# Designing a minibinder against CheX

The target is chemotaxis protein CheX from a Magnetococcales bacterium.

Target sequence: MIDSLLAALSEAVIEIAQTMLFIEIAVGPSRVQGELQNADVSAVVGYGGGLNGGLRLGGSLEVALRLAGALVGEPRIAWDQELEDAFGEMANMIAGGVQSRVEATLGPITLTPPMVIQGKNHQITGQQPSSRLCQDFEIDGVVFFCEIYFTLPA

Starting binder sequence: RRIMSFVMTASKESTEIQKKYKKRLKKAKTLEEQKEIIKEHVEEAAKFLEENNIKGNYLMVDYDDEGYAKAKPGNATGEELKKEAEKLLSQ

Backbone model:
Amino acid sequence: MIDSLLAALSEAVIEIAQTMLFIEIAVGPSRVQGELQNADVSAVVGYGGGLNGGLRLGGSLEVALRLAGALVGEPRIAWDQELEDAFGEMANMIAGGVQSRVEATLGPITLTPPMVIQGKNHQITGQQPSSRLCQDFEIDGVVFFCEIYFTLPA
Amino acid sequence: RRIMSFVMTASKESTEIQKKYKKRLKKAKTLEEQKEIIKEHVEEAAKFLEENNIKGNYLMVDYDDEGYAKAKPGNATGEELKKEAEKLLSQ
């Protein structure tokens, strides 16, 4: 399951970057059960049903500005509500891309709307027993990441 | 210090609850106002979860005076959500 989720995640991000953002990205290292990554901006989409947990799109303010700016169609230098909504929509599209790639195996999956936060170098702390994976990406040499965290059935 | 809460499901109703309390929270000027708003948000969200016999995906966020944050995600029943919120509100 881990390898198939990592593959689904990478494929979804590449597709969204190409088709919705019109940018070139590079796929970086992946981690399973690694340390939780700090970020300046995170968008979280919850999963339910066949996959229980969530997806987190995260990175520095610099990379979040680049990604959200690309989605809205112009470079931006200041974070605002429009960019917050765009970053959330990017996470939603990625989460849907993962969903569509794994539903045949895992059964029907529901998504929540995105939950977006901004805070300097913020931590995600919910350390309950869960599986997690992270895939790094780069846009113009600047790193962003996607994490999936999920619980296995008892 | 500033605090935020999110409680989401796939339902549009949970989205409208979240939007209502996010608006109020943006206008809050004191931590005491923020705590009261989050308490009300959690009570309404928990009721929705209980009425529909479902769990919600939550994110509890705590910002310090310098803008650094800690965020705690989770999945909860209405009762579990109230307990989780008490941890945030008791600080």
């Amino acid at each position: 399951m881990i390898d198939s989720l990592l593959a689904a995640l990478s494929e979804a991000v590449i597709e969204i970057a190409q088709t919705m953002l019109f940018i070139e990205i590079a796929v970086g290292p992946s981690r399973v059960q690694g340390e939780l990554q700090n970020a300046d901006v995170s968008a979280v989409v919850g999963y339910g049903g066949g996959l229980n947990g969530g997806l987190r799109l995260g990175g520095s303010l610099e990379v979040a500005l680049r990604l959200a700016g690309a989605l809205v169609g112009e470079p931006r230098i200041a974070w605002d509500q429009e960019l917050e909504d765009a970053f959330g929509e990017m996470a939603n599209m990625i989460a849907g891309g993962v969903q569509s790639r794994v539903e045949a195996t895992l059964g029907p999956i529901t998504l929540t709307p995105p939950m977006v936060i901004q805070g300097k170098n913020h931590q995600i702390t919910g350390q309950q027993p869960s599986s997690r994976l992270c895939q790094d990406f780069e846009i113009d040499g600047v790193v962003f990441f996607c994490e999936i965290y999920f619980t296995l059935p008892a | 210090r500033r605090i935020m809460s999110f409680v989401m499901t796939a339902s549009k109703e949970s989205t409208e609850i979240q939007k209502k309390y996010k608006k109020r929270l943006k206008k809050a000027k004191t931590l005491e106002e923020q705590k009261e708003i989050i308490k009300e948000h959690v009570e309404e969200a928990a009721k929705f979860l209980e009425e529909n016999n479902i769990k919600g995906n939550y994110l509890m966020v705590d910002y310090d005076d310098e803008g650094y944050a800690k965020a705690k995600p989770g999945n909860a029943t209405g009762e579990e959500l109230k307990k989780e919120a008490e941890k945030l509100l008791s600080q």

All structures and binding outcomes here are computed predictions, not laboratory measurements.

## Round 1: N57F

Q: With N57F, does the binder hold onto the target any differently?

A: Yes, it is predicted to hold on better. Asn57, in the binder's second strand, lies against target Gly46 and Thr112 and hydrogen-bonds to the Gly53 backbone. Phenylalanine gives up that bond but covers Val44, Gly46, Gly53 and Met115, a patch that probably suits a flat, nonpolar ring. This variant becomes the template, the best design so far and the basis for further changes.

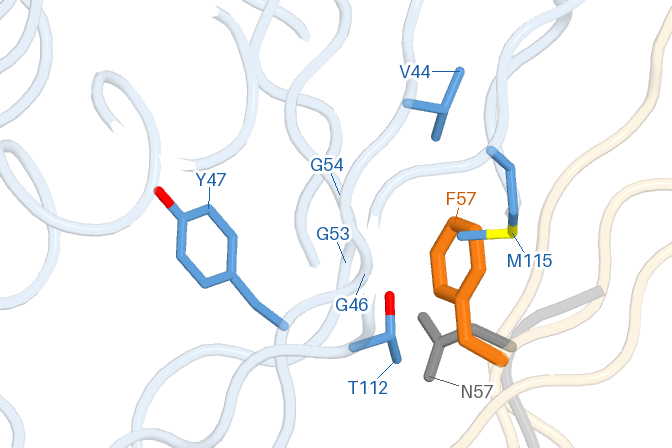
N57F near target Val44, Gly46, Gly53 and Met115, with the old side chain gray, the new one orange and target residues blue. Here and below, any dashes link polar atoms that lie close in one sampled model; the text follows the consensus of the predictions, so the two can differ.

## Round 2: S5L/M8Q/A10N

Q: Does S5L/M8Q/A10N reduce the binder's affinity?

A: No, it raises predicted affinity, and the template takes all three changes. In the binder's first strand, position 5 makes no lasting target contact either way, and Gln8 meets target Thr112, Pro113 and Met115 as methionine did. In the following loop, Asn10 rests on Thr110, which alanine only grazed. No single change can be credited.

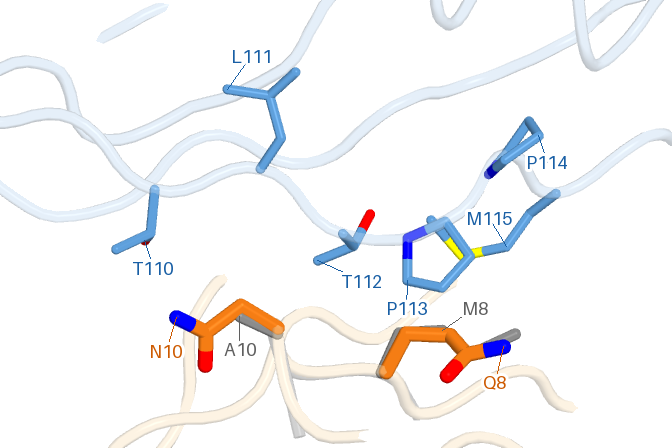
M8Q and A10N beside target Thr110, Thr112, Pro113 and Met115.

## Round 3: L59E

Q: Could L59E weaken the interaction?

A: Yes, the predicted weakening is large, so Leu59 stays. This second-strand leucine sits on target Val44 and Met115. Glutamate instead touches Ile117 and forms a salt bridge with Arg56, while binder Phe6 loses Ile117 and Ala71 loses Ile124. The salt bridge apparently cannot repay the cost of putting a charge among nonpolar residues.

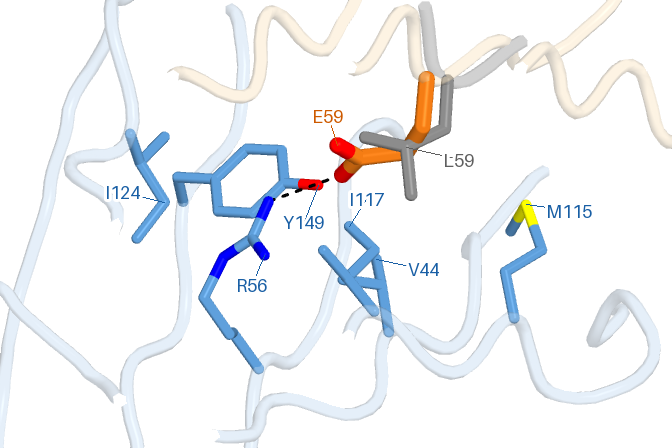
L59E among target Val44, Arg56, Met115 and Ile117.

## Round 4: A69I

Q: Does A69I improve affinity?

A: No, predicted affinity drops, and the template keeps alanine. Ala69, in the binder's third strand, only skims target Gly119 through Gln123. Isoleucine reaches Ile117, Gly119 and His122, and binder Phe57 picks up Thr112, but binder Val61 loses Ile117. The branched side chain may crowd out its neighbour.

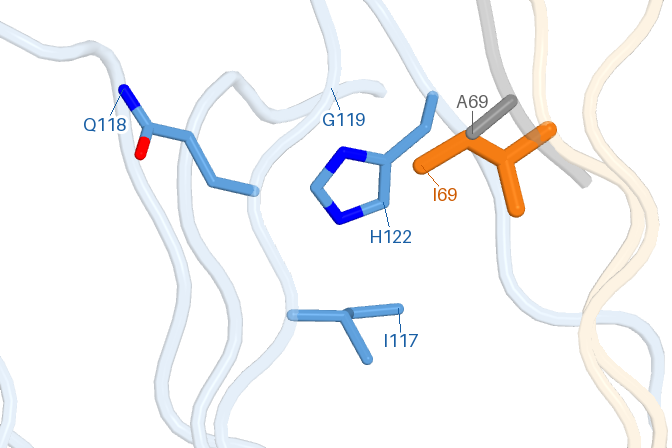
A69I beside target Ile117, Gly119 and His122.

## Round 5: K72V

Q: If we swap in K72V, does the binder's hold change?

A: Not really; the prediction is much as before, and Lys72 remains. This third-strand lysine brushes target Thr125 and Gly126, and valine brushes just Thr125. Neither seems to contribute much.

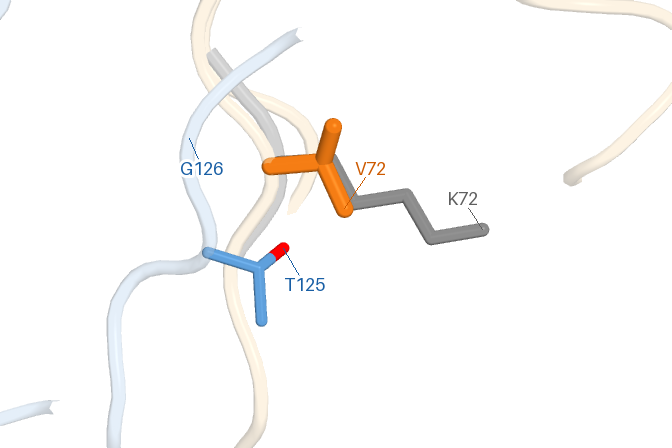
K72V near target Thr125 and Gly126.

## Round 6: Y68K

Q: Does Y68K lower affinity?

A: No, predicted affinity stays about level, and the template is unchanged. Third-strand Tyr68 leans on the target's Lys120 and Asn121 loop, which lysine hardly reaches. Meanwhile binder Ala69 gains His122, and Asn75 hydrogen-bonds to the Gly53 backbone. Either these gains compensate or the ring matters little.

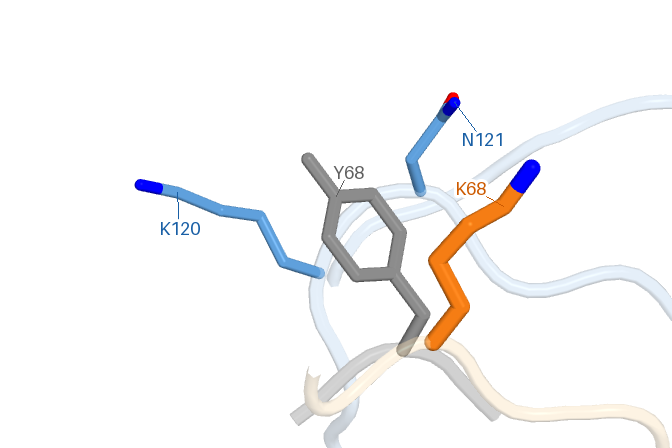
Y68K next to target Lys120 and Asn121.

## Round 7: K70R

Q: Might K70R weaken the interaction?

A: Unlikely; it is predicted to stay similar, so we keep Lys70. Arginine turns this third-strand position's glancing contact with target Gln123 into a hydrogen bond. Such a bond may be worth little when water is an equally good partner.

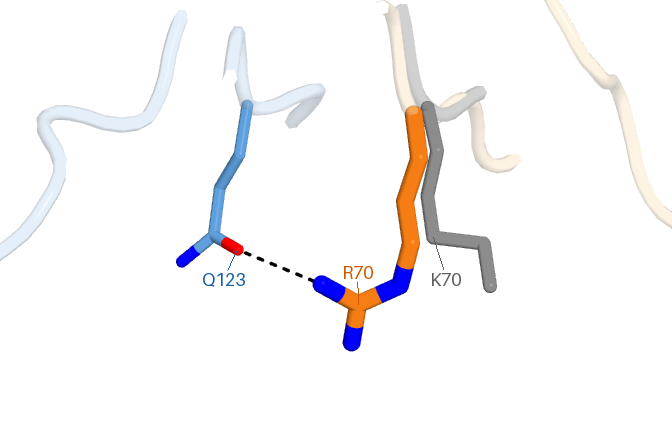
K70R beside target Gln123.

## Round 8: N10Y

Q: Can you tell me whether N10Y improves affinity?

A: It does not: computed affinity falls, and Asn10 stays. Tyrosine extends the binder loop's contact from target Thr110 to Leu111 and Thr112, but binder Phe57 loses Gly53. The bulky ring may disturb the packing nearby.

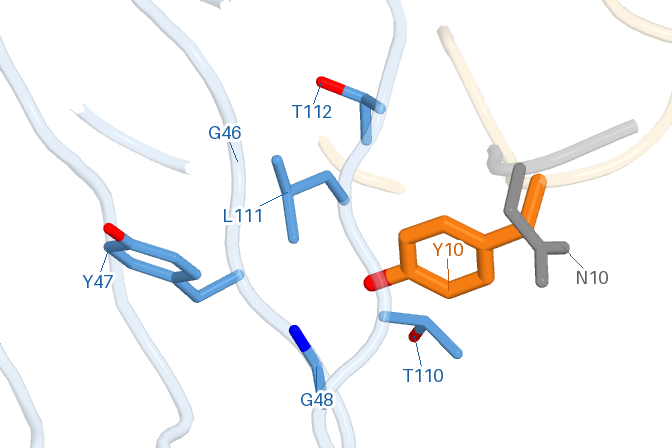
N10Y along target Thr110, Leu111 and Thr112.

## Round 9: A69D

Q: Does the A69D variant grip the target any differently?

A: Yes, its predicted grip is far weaker, and it is dropped. Where alanine made only light contact, aspartate presses on target His122 and pairs with the Gln123 backbone. However, binder Glu66 and Gly67 lose their backbone hydrogen bonds to Lys120, and Val61 again loses Ile117. Both replacements for Ala69 suggest that space is tight, and a charge may add to the cost.

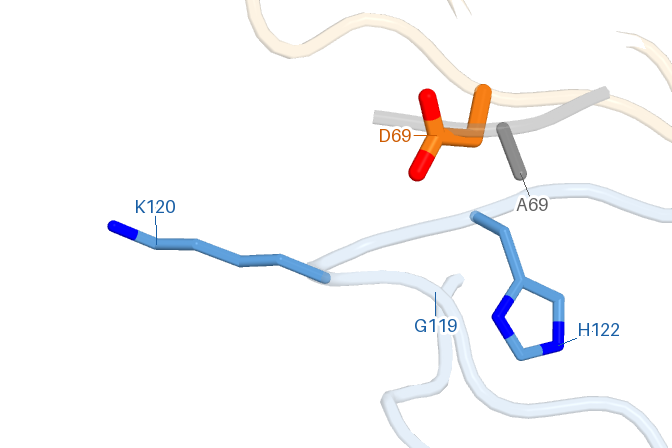
A69D near target Gly119, Lys120 and His122.

## Round 10: Q8Y

Q: Does Q8Y reduce affinity?

A: Yes, predicted affinity declines, so the template retains Gln8. Tyrosine touches the same target residues, Thr112, Pro113 and Met115. Binder Phe57 trades Gly53 for Thr112, and Ala69 gains His122. These contacts do not clearly explain the decline.

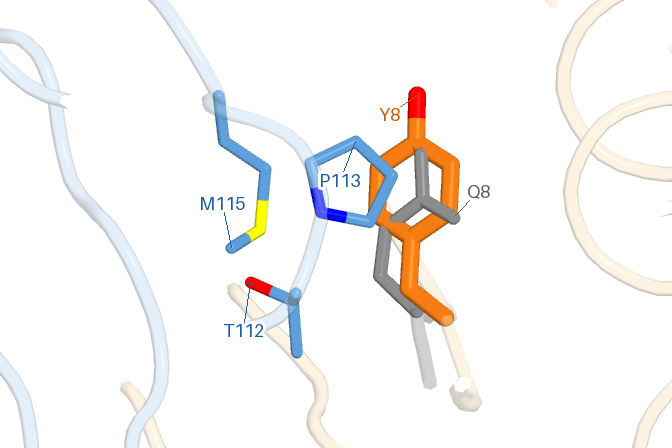
Q8Y against target Thr112, Pro113 and Met115.

## Round 11: Q8F/G67E/Y68Q

Q: Could Q8F/G67E/Y68Q weaken the interaction?

A: Yes, it is expected to weaken it greatly, and none of these changes is kept. Phe8 preserves glutamine's contacts. In the third strand, Glu67 preserves glycine's backbone bond to target Lys120, while Gln68 touches Lys120 but loses Asn121. Binder Phe6 loses Ile117, Phe57 trades Gly53 for Thr112, and Glu66 loses its Lys120 bond, although Lys72 gains Gln127. We cannot separate the three effects.

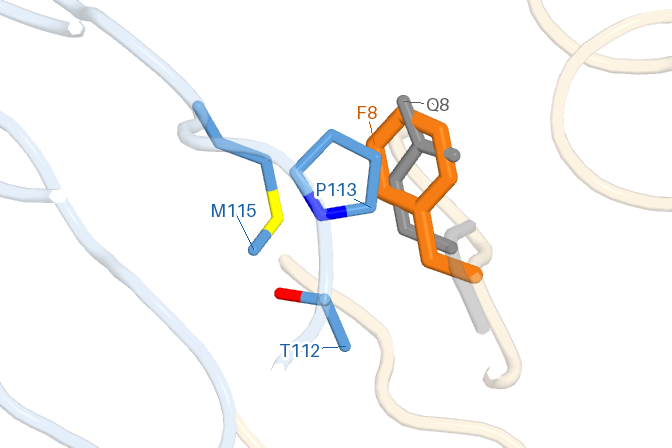
Q8F beside target Thr112, Pro113 and Met115.

## Round 12: N75W

Q: Would N75W improve affinity?

A: Yes, predicted affinity improves, and Trp75 joins the template. Third-strand Asn75 only grazes target Tyr47, Asn52 and Gly53. Tryptophan lies on Gly46, Tyr47 and Thr112 and hydrogen-bonds to the Tyr47 and Gly53 backbones, while its own backbone bonds to Gln127. Binder Phe57 gives up Gly53. Glycines leave the target's backbone exposed, which plausibly suits a broad ring carrying a hydrogen-bond donor.

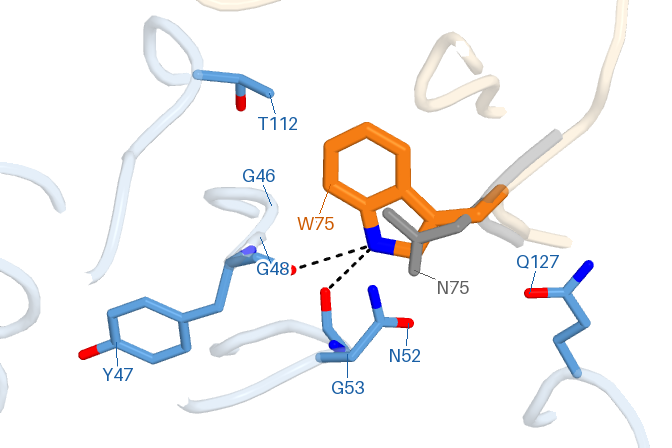
N75W among target Gly46, Tyr47, Gly53, Thr112 and Gln127.

## Round 13: G67A

Q: If we try G67A, does the binder hold on any differently?

A: Yes, its modelled hold loosens, so Gly67 stays. Glycine pairs with the backbone of target Lys120, whereas alanine merely brushes Asn121. Binder Glu66 loses its Lys120 bond and Trp75 its Gln127 bond, though Ala69 gains His122. Glycine's flexibility may help position the preceding loop: Glu66 also lost its bond in the variant carrying Glu67.

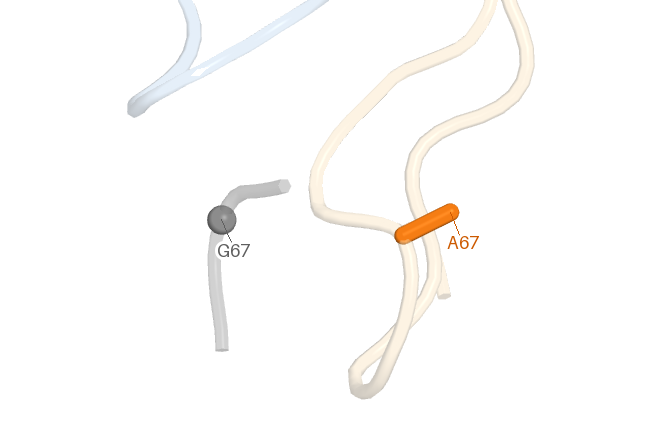
G67A, with the old binder laid onto the new pose and no target residue close enough to draw.

## Round 14: F57E

Q: Does F57E cost the binder affinity?

A: Yes, predicted affinity falls sharply, and the template keeps Phe57. The ring now touches target Val44, Gly46, Thr112, Met115 and Tyr149; glutamate retains only Gly46 and Thr112. Binder Leu59 also loses Val44, and Trp75 loses Gly46 and its Tyr47 hydrogen bond. As in round 1, this patch seems to prefer a ring to a polar side chain.

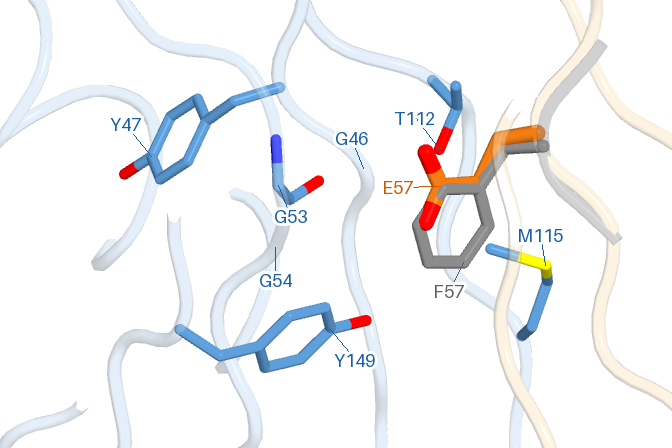
F57E near target Gly46, Thr112, Met115 and Tyr149.

## Round 15: P73M

Q: Could P73M weaken the interaction?

A: Unlikely; it is predicted to strengthen it, and the template takes Met73. Third-strand Pro73 rests on target Ile124 and Tyr149. Methionine keeps both, adds Gly126 and forms backbone hydrogen bonds with Thr125 and Gln127. Binder Leu59 also gains Ile124, and Ala69 pairs with the Lys120 backbone. Proline lacks a backbone NH, so replacing it probably lets the strand pairing extend.

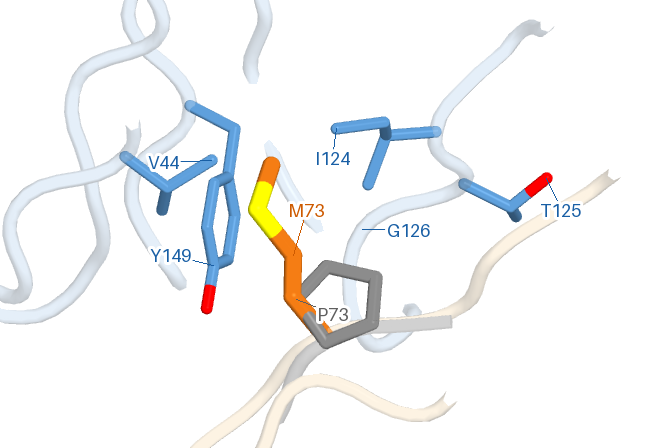
P73M beside target Ile124, Thr125, Gly126 and Tyr149.

## The final design

The best design carries S5L/M8Q/A10N/N57F/P73M/N75W. Its interface is modelled with confidence, and it is predicted to bind far better than the starting binder.

Final sequence: RRIMLFVQTNSKESTEIQKKYKKRLKKAKTLEEQKEIIKEHVEEAAKFLEENNIKGFYLMVDYDDEGYAKAKMGWATGEELKKEAEKLLSQ

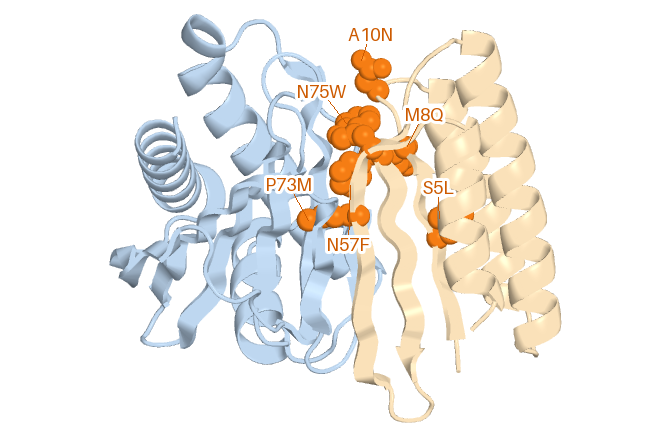
The final complex, with the target pale blue, the binder pale orange and side chains that differ from the start as orange spheres.

## What this target wants

The predictions favor nonpolar cover for target Val44, Met115, Ile117, Ile124 and Tyr149, supplied by binder Phe6, Phe57, Leu59, Val61 and Met73. They also favor tryptophan at binder position 75, over target Gly46, Tyr47 and Gly53.

The binder's third strand should pair with the target backbone between Lys120 and Gln127, which works best here with glycine at 67, alanine at 69 and methionine at 73. Binder Tyr63 hydrogen-bonds to the target's Gln118 backbone and Lys22 forms a salt bridge with Glu84, though neither was varied. Positions 68, 70 and 72 tolerate the single changes tried.

The predictions argue against glutamate at binder positions 57 and 59, larger side chains at 67 and 69, and tyrosine in place of Gln8 or Asn10. A new contact is worth judging alongside the ones its neighbours lose.